A nanobody against ribosomal protein bS20: a residue-by-residue walk-through

The target is the small ribosomal subunit protein bS20 from Opitutae, possibly shown here as a single domain: MANTKSAIKNIRKTAGQTQRNMAIKSRLKTLKKKVVVAAESGDKDATKVAAIAFVSALDKAAKTKIIHQNSARRLKASCAKYIFA
The starting binder is a nanobody, numbered straight along its chain: QVQLQESGGGLVQAGGSLRLSCAASGRDIDYFNMGWYRQAPGKERELVATIDFFDAKTYADSVRGRFTIARDNAKNTVYLQMNSLNPEDTAVYYCNAEEALSPRSPDYDYWGQGTQVTVSS

A model of the two together, with the target as the first chain:
Amino acid sequence: MANTKSAIKNIRKTAGQTQRNMAIKSRLKTLKKKVVVAAESGDKDATKVAAIAFVSALDKAAKTKIIHQNSARRLKASCAKYIFA
Amino acid sequence: QVQLQESGGGLVQAGGSLRLSCAASGRDIDYFNMGWYRQAPGKERELVATIDFFDAKTYADSVRGRFTIARDNAKNTVYLQMNSLNPEDTAVYYCNAEEALSPRSPDYDYWGQGTQVTVSS
Repeated sequence: MANTKSAIKNIRKTAGQTQRNMAIKSRLKTLKKKVVVAAESGDKDATKVAAIAFVSALDKAAKTKIIHQNSARRLKASCAKYIFA
Repeated sequence: QVQLQESGGGLVQAGGSLRLSCAASGRDIDYFNMGWYRQAPGKERELVATIDFFDAKTYADSVRGRFTIARDNAKNTVYLQMNSLNPEDTAVYYCNAEEALSPRSPDYDYWGQGTQVTVSS
């Protein structure tokens, strides 16, 4: 009885975590594309806006451990040229 | 899953040049941090160059100014242009791919089989 309830709970918990992780990663990929597209068009204001949104989403993902903190740090450093240039 | 295959290694005289290629299959490298590492006999594997998610590049101090990393997303390939080679550059060179949006590094690291570079004096 207890093992059966625990097994069902673990299946549901794992599925929910997988869906959230995929959604957060998908948003990061979408924001990355916006940065790249804006940068290629030469629109510095749009590039900065998109880069700030990417960093914000990246910080949230790192805080919740969906993205490794070292990966987030490297990506933020790469983004700095779009924000402070 | 991504598979990496290096090519372009070989024997070259000091002062010469080589271009290494790392062809990827299975996944789009546009969403990966890519890198070149090398391991000389009796030494630990060391970082040579990286190109990240936004094309930001880093180089080991020993190769800065001589080596250039580049990514061609259309060919799903990463290159390492090696100029002004010296015997200390002799090593097996490995391509590495790290998924940039990973919760655990390096669990999403992928490695090629390596390509030998030999620089004769």
Every structure and every verdict on binding below is computed; no laboratory affinity measurement supports any of them.

Round 1 makes the swap R104K in CDR3, the third of the binder's three variable loops. The variant is inferior by the score, so the starting design stays the best design so far. In the starting model, R104 only grazes the target's H68, and the variant gives no pose reliable enough to read contacts from. Both side chains are positively charged, and so slight a contact doesn't explain the loss.

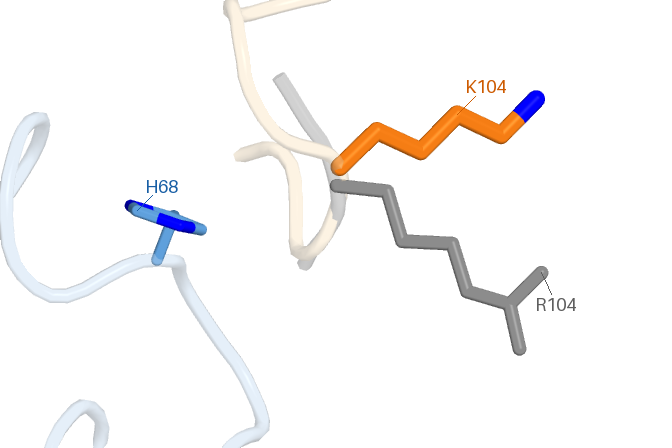
R104K on the binder beside the target's H68, with the old side chain in gray, the new one in orange and target residues in blue. Here and below, any dashes link polar atoms that lie close in one sampled model; the text goes by what most predictions agree on, which may be fewer bonds.

Round 2 turns to CDR1 and swaps Y31 for tryptophan, Y31W. It is predicted to weaken binding, and the starting design is kept. Y31 rests against the target's K29, whereas the placement of W31 can't be trusted. One possible reason is size: tryptophan is bulkier than tyrosine and may not fit the same space.

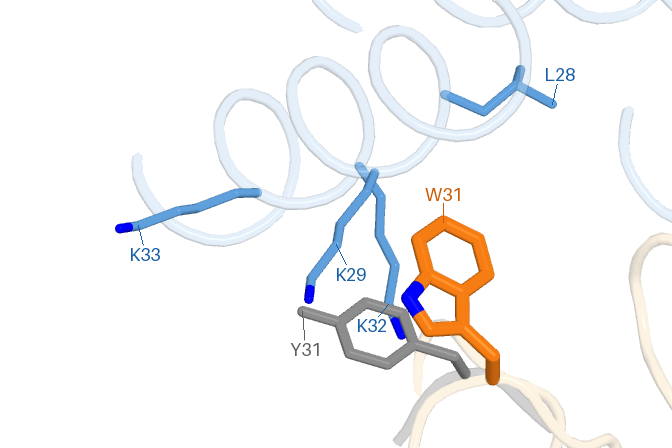
Y31W on the binder, with the target's L28, K29, K32 and K33.

Round 3 combines D30E in CDR1 with F53D in CDR2. Predicted affinity decreases, and the pair is dropped. D30 holds the target's K32 through a salt bridge and a hydrogen bond from its own backbone, while F53 lies against the target's K32, F54 and L75. No dependable pose shows what replaces these contacts. D30E keeps the negative charge, so the likelier problem is F53D, which trades a greasy ring for a small charged group, but the two swaps were never separated.

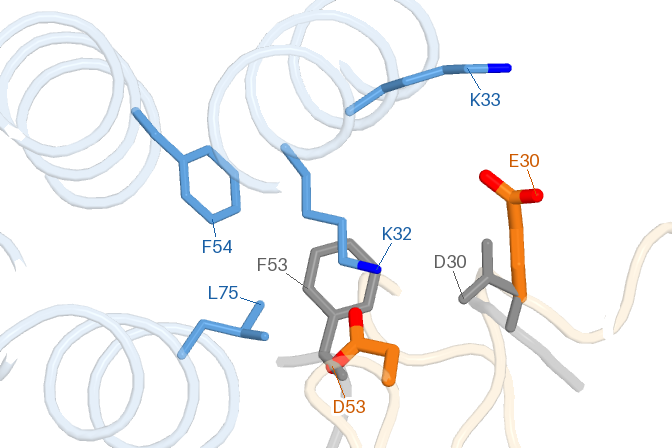
D30E and F53D on the binder, with the target's K32, K33, F54 and L75.

Round 4 changes the neighboring CDR2 residue, F54D. The predicted effect is strongly negative, and the starting design remains in place. The binder's F54 is surrounded by the target's K32, V35, F54, S78, C79 and Y82, a mostly hydrophobic setting. The variant's own pose is too uncertain to interpret, but aspartate can't replace the ring's broad nonpolar surface, and burying its charge there would probably be costly.

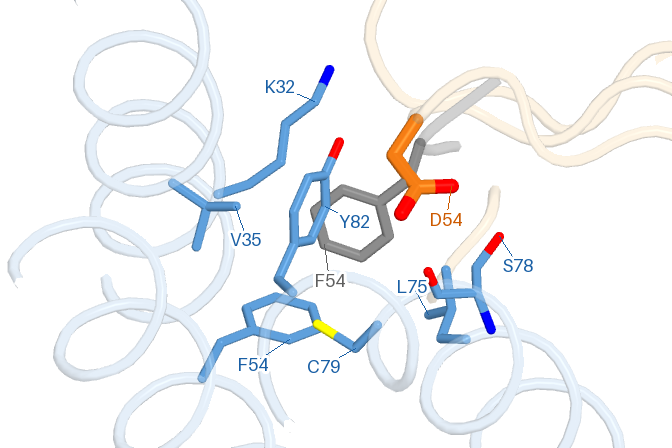
F54D on the binder, laid onto the earlier design's pose, with the target's K32, V35, F54, L75, S78, C79 and Y82.

Round 5 returns to position 53 with F53I, exchanging an aromatic side chain for a branched aliphatic one. It is predicted to boost binding by a large margin and becomes the best design so far. I53 still touches the target's K32 and L75 but no longer its F54. Elsewhere, the backbone of the binder's F54 gains a hydrogen bond to K81, while D30 loses its salt bridge with K32. Isoleucine keeps the position hydrophobic, but this mixture of gains and losses doesn't account for so large an improvement.

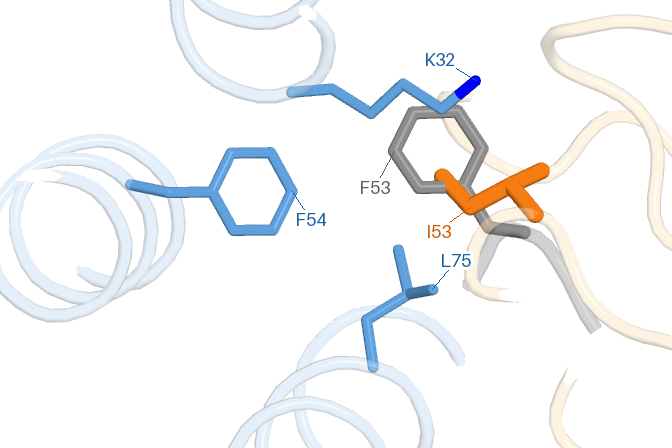
F53I on the binder, with the target's K32, F54 and L75.

Round 6 starts from that I53 design and joins I53T in CDR2 to L101K in CDR3. The double variant is far inferior by the score, so I53 and L101 both stay. Before the change, I53 packs against the target's K32 and L75; L101 covers L28 and I67, and its backbone hydrogen-bonds to K25. The new contacts can't be read with confidence. Both swaps replace hydrophobic side chains with more polar ones, which probably suits these surfaces poorly, though the shares of the two can't be told apart.

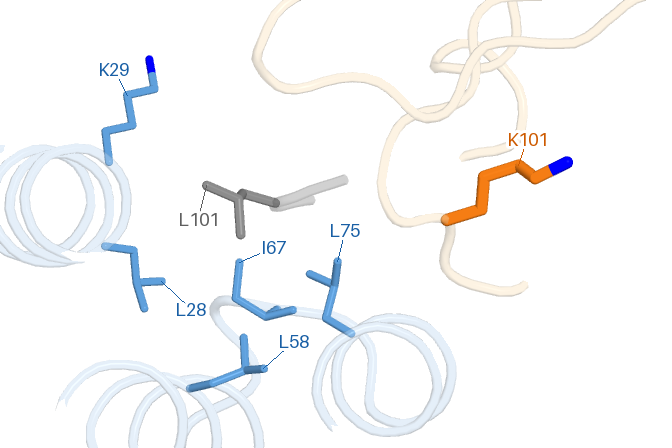
L101K on the binder, laid onto the earlier design's pose, with the target's L28, K29, L58, I67 and L75.

Round 7 makes a smaller change at position 54, F54Y, which keeps the aromatic ring and adds a hydroxyl group. Even so, predicted affinity decreases sharply, and F54 is retained. In the best design so far, this phenylalanine packs against the target's K32, V35, F54, L75, S78 and C79, as well as Y82. The variant offers no trustworthy pose, but a likely reason is that the added polar group is poorly accommodated in such a hydrophobic spot.

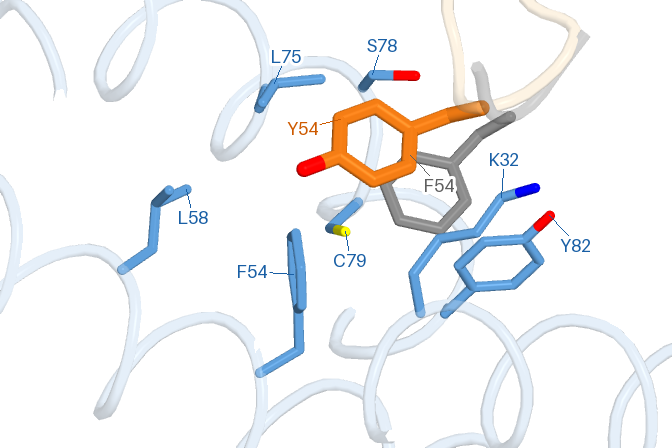
F54Y on the binder, laid onto the earlier design's pose, with the target's K32, F54, L58, L75, S78, C79 and Y82.

Round 8 replaces a small acid in CDR2 with a ring-bearing side chain, D52H. It is predicted to weaken binding greatly, so D52 remains. D52 makes a hydrogen bond to the target's S78, and no reliable contact can be assigned to H52. Histidine can also form hydrogen bonds, so its greater size may be the obstacle.

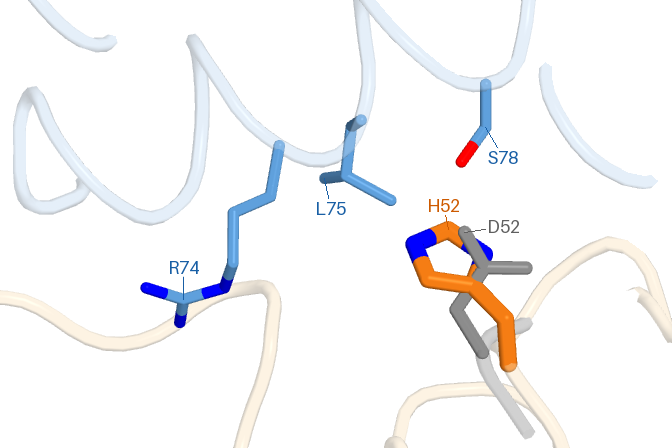
D52H on the binder, with the target's R74, L75 and S78.

Round 9 pairs I53F, which restores the original phenylalanine in CDR2, with P103N in CDR3. This combination is superior by the score and replaces the best design so far. F53 again reaches the target's F54 along with K32 and L75, and its backbone hydrogen-bonds to K32. N103 merely skims I66, I67 and H68, where P103 had packed on I66. D30 regains its salt bridge with K32, and D52 exchanges its hydrogen bond to S78 for a salt bridge with K81. Against that, Y31 loses its packing on K32, the backbone of the binder's F54 loses its bond to K81, and D55 comes near the like-charged E40. The wider reach of the aromatic ring may help, but no variant separates it from P103N.

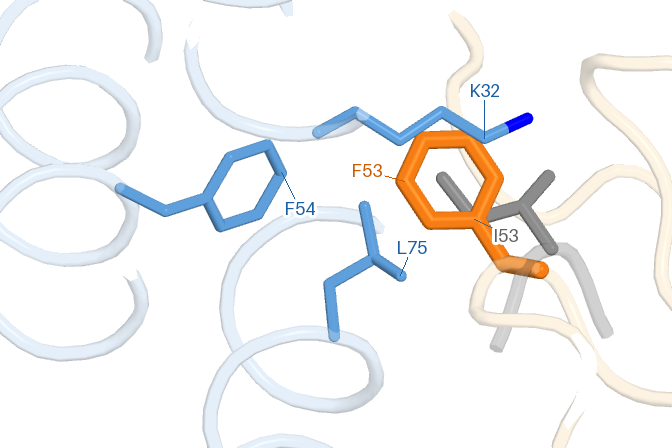
I53F on the binder, with the target's K32, F54 and L75.

Round 10 keeps position 101 hydrophobic but enlarges it, L101F. The predicted effect is strongly negative, and L101 stays. Leucine packs against the target's I67 and L75 here; where the phenylalanine would settle is unclear. Since both residues are nonpolar, the likeliest difference is size, with the ring too large for the space leucine fills.

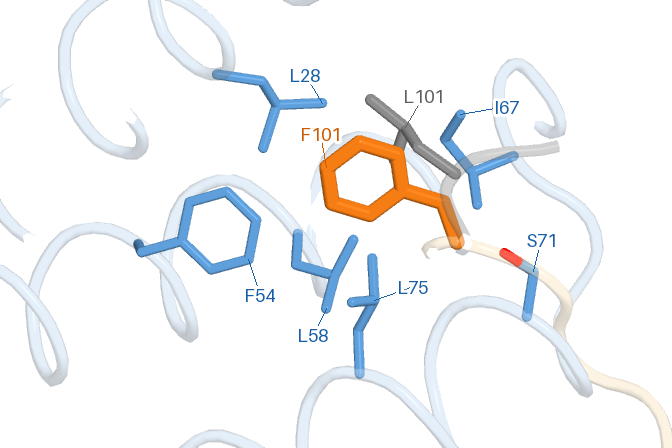
L101F on the binder, laid onto the earlier design's pose, with the target's L28, F54, L58, I67, S71 and L75.

Round 11 combines F53D in CDR2 with N103M in CDR3. Predicted affinity falls steeply, and neither swap is carried forward. F53 has its packing on the target's K32, F54 and L75 to lose, plus a backbone hydrogen bond to K32; N103 has only passing contact with I66, I67 and H68. The variant's interface can't be read reliably. Losing the hydrophobic ring at 53 is a plausible cause, but N103M came with it and may share the blame.

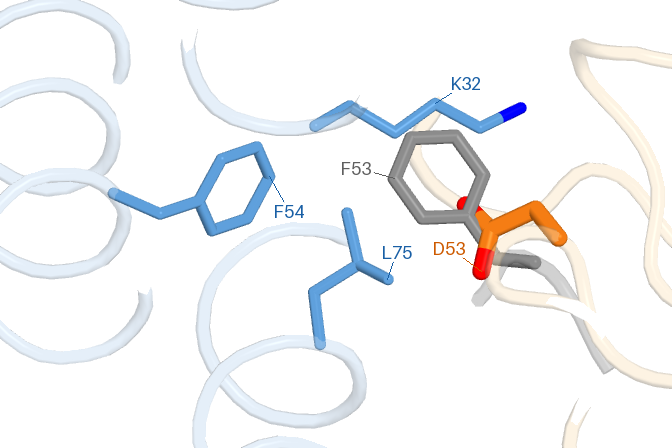
F53D on the binder, laid onto the earlier design's pose, with the target's K32, F54 and L75.

Round 12 tries F54Y again, now in the design carrying F53 and N103. It is predicted to diminish binding severely, and F54 is kept once more. The phenylalanine now touches the target's K32, V35, V36, F54, S78, C79 and Y82, and the tyrosine again yields no dependable pose. The inference from the earlier attempt still fits: an extra hydroxyl seems unwelcome in this largely nonpolar setting.

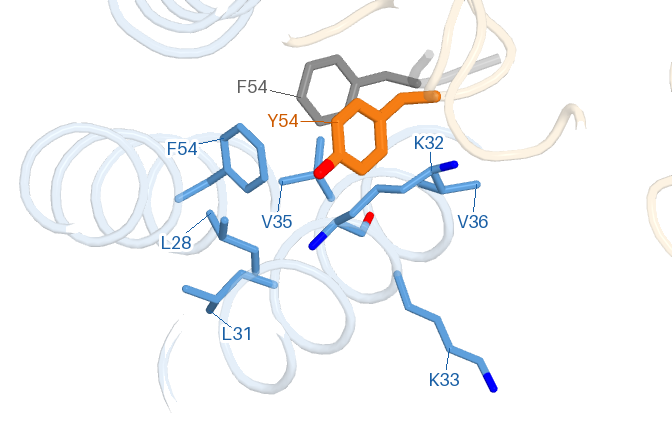
F54Y on the binder, laid onto the earlier design's pose, with the target's L28, L31, K32, K33, V35, V36 and F54.

Round 13 puts an acid in CDR1 with Y31E. It is predicted to strengthen binding, and E31 joins the best design so far. Y31 had only packed on the target's K29; E31 keeps that contact and adds salt bridges with K25 and K29. D28 also forms a salt bridge with K29, and D30 moves its own from K32 to K29, packing there too. The natural inference is charge attraction: a negative side chain suits this lysine-rich patch.

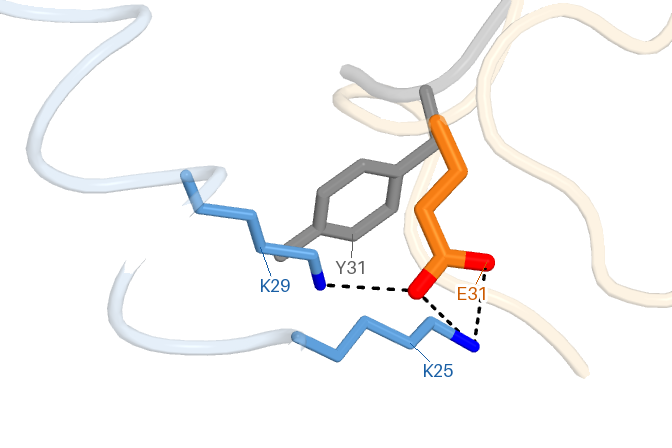
Y31E on the binder, with the target's K25 and K29.

Round 14 makes two CDR3 swaps, A100K and N103M. Together they are inferior by the score, so A100 and N103 remain. M103 does gain packing on the target's I66, and K100 touches L75. But K100 also lies near the positively charged R74, and the hydrogen bond from A100's backbone to S71 is gone. Other losses are L101's packing on L75, S102's backbone bond to S71 and P106's backbone bond to R74, while R27 comes near the like-charged K25. Repulsion between K100 and R74 may contribute, but the two swaps can't be judged apart.

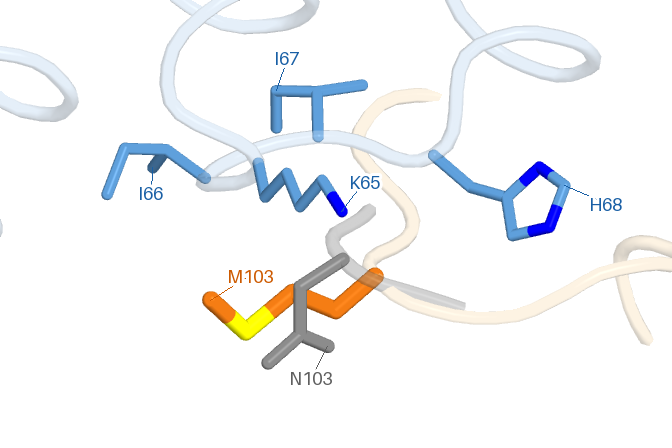
N103M on the binder, with the target's K65, I66, I67 and H68.

Round 15 removes the charge at position 52 while nearly preserving the side chain's size, D52N. Predicted affinity is essentially unchanged, so the swap isn't adopted. D52 has a salt bridge with the target's K81, whereas N52 has no lasting contact with the target. That salt bridge apparently contributes little to the prediction, perhaps because a charge pair at a surface gains little over contact with water.

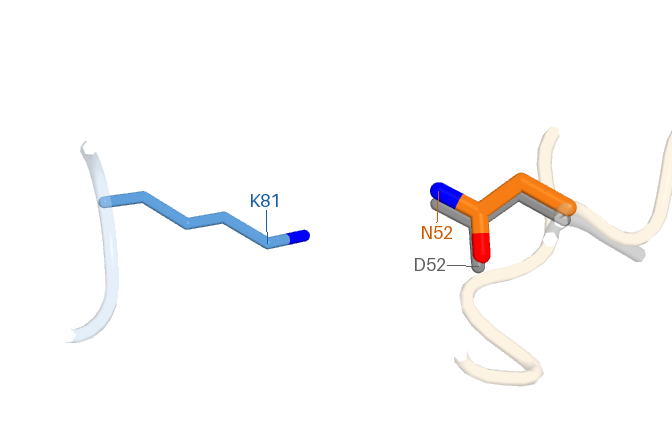
D52N on the binder, with the target's K81.

Round 16 places a long, positive side chain in CDR3, S102K. It is predicted to weaken binding greatly, and S102 stays. The backbone hydrogen bonds from this position to the target's H68 and S71 survive, and K102 even packs on S71. D52 also gains a hydrogen bond to S78. However, K102 sits near R74, and in CDR1 the salt bridges from D28 and D30 to K29 disappear, as does D30's packing there. Repulsion between K102 and R74 is a reasonable suspect.

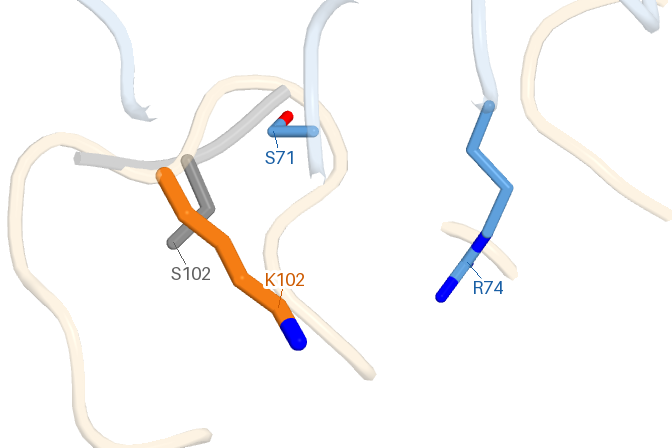
S102K on the binder, with the target's S71 and R74.

Round 17 joins D30N in CDR1 to L101T in CDR3. The predicted effect is strongly negative, and both original residues are retained. N30 keeps its backbone hydrogen bond to the target's K32 but loses the salt bridge and packing with K29. L101 had covered K25, L28, K29, I67 and L75, while T101 only brushes I67 and L75. D28's salt bridge with K29 goes too, as do E31's salt bridge with K25 and its packing on K29. Lost charge and lost hydrophobic surface could both matter, and the pair doesn't show which matters more.

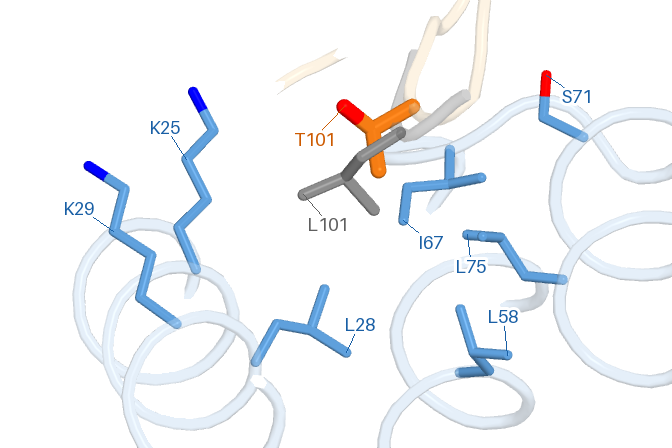
L101T on the binder, with the target's K25, L28, K29, L58, I67, S71 and L75.

Round 18 combines A56R in CDR2 with N103S in CDR3. Predicted affinity increases, and both swaps enter the best design so far. A56 had scarcely met the target's K81 and Y82; R56 hydrogen-bonds to both the side chain and the backbone of S78 and packs on K81, despite their like charges. S103 makes the same faint contacts with I66, I67 and H68 as N103 did. D52 loses its salt bridge with K81, and R27 comes near K25. Arginine's long, polar side chain may explain the gain by reaching S78, though N103S was never tested alone.

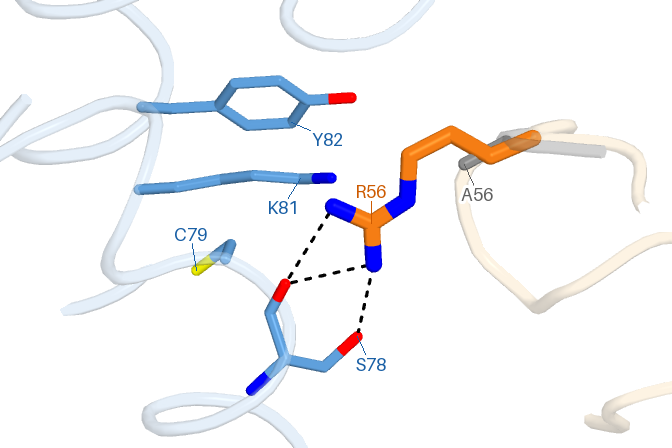
A56R on the binder, with the target's S78, C79, K81 and Y82.

This last variant is the overall best, and it is predicted to bind much more strongly than the starting nanobody. It differs from the start by Y31E, A56R and P103S: QVQLQESGGGLVQAGGSLRLSCAASGRDIDEFNMGWYRQAPGKERELVATIDFFDRKTYADSVRGRFTIARDNAKNTVYLQMNSLNPEDTAVYYCNAEEALSSRSPDYDYWGQGTQVTVSS

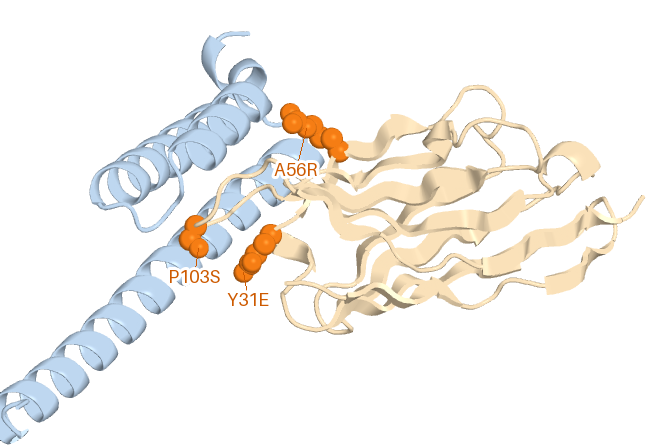
The whole final complex, with the target in pale blue, the binder in pale orange and the side chains that differ from the start as orange spheres.

What does this target want from a binder? The predictions favor a hydrophobic center flanked by well-placed charges. The clearest requirement is phenylalanine at binder position 54, packed among the target's K32, V35, F54, S78 and C79: aspartate and tyrosine are both predicted to be much worse. Position 53 also favors a hydrophobic side chain, against K32 and L75. Both isoleucine and phenylalanine appear in improved designs, so the choice between them depends on context, while aspartate and threonine fared badly only in combinations. At position 101, leucine suits the surface around L28, I67 and L75. Phenylalanine alone is predicted to be much worse; lysine and threonine also failed, but alongside other swaps.

Around that center, CDR1 should present negative charge to K25 and K29. E31 has the clearest support, with D28 and D30 alongside it in the final model; the case for D30 is less certain because its swaps were always paired. At position 56, a long side chain able to hydrogen-bond with S78 looks useful, with the same caution about its partner swap. Position 52 tolerates asparagine but not histidine, so a compact side chain seems to matter more there than a charge.

In CDR3, keep S102 small, because its backbone meets H68 and S71 and a lysine there lies too near R74. Adding positive charge at position 100 carries a similar risk, though it was tested only with N103M. D107, by contrast, offers R74 an opposite charge in the final model. Position 103 makes only light contact in the best design, and its separate effect remains unknown. Above all, avoid polar groups in the hydrophobic center, oversized rings at tight positions, and new positive charges beside the target's own unless, as with R56, other contacts may compensate.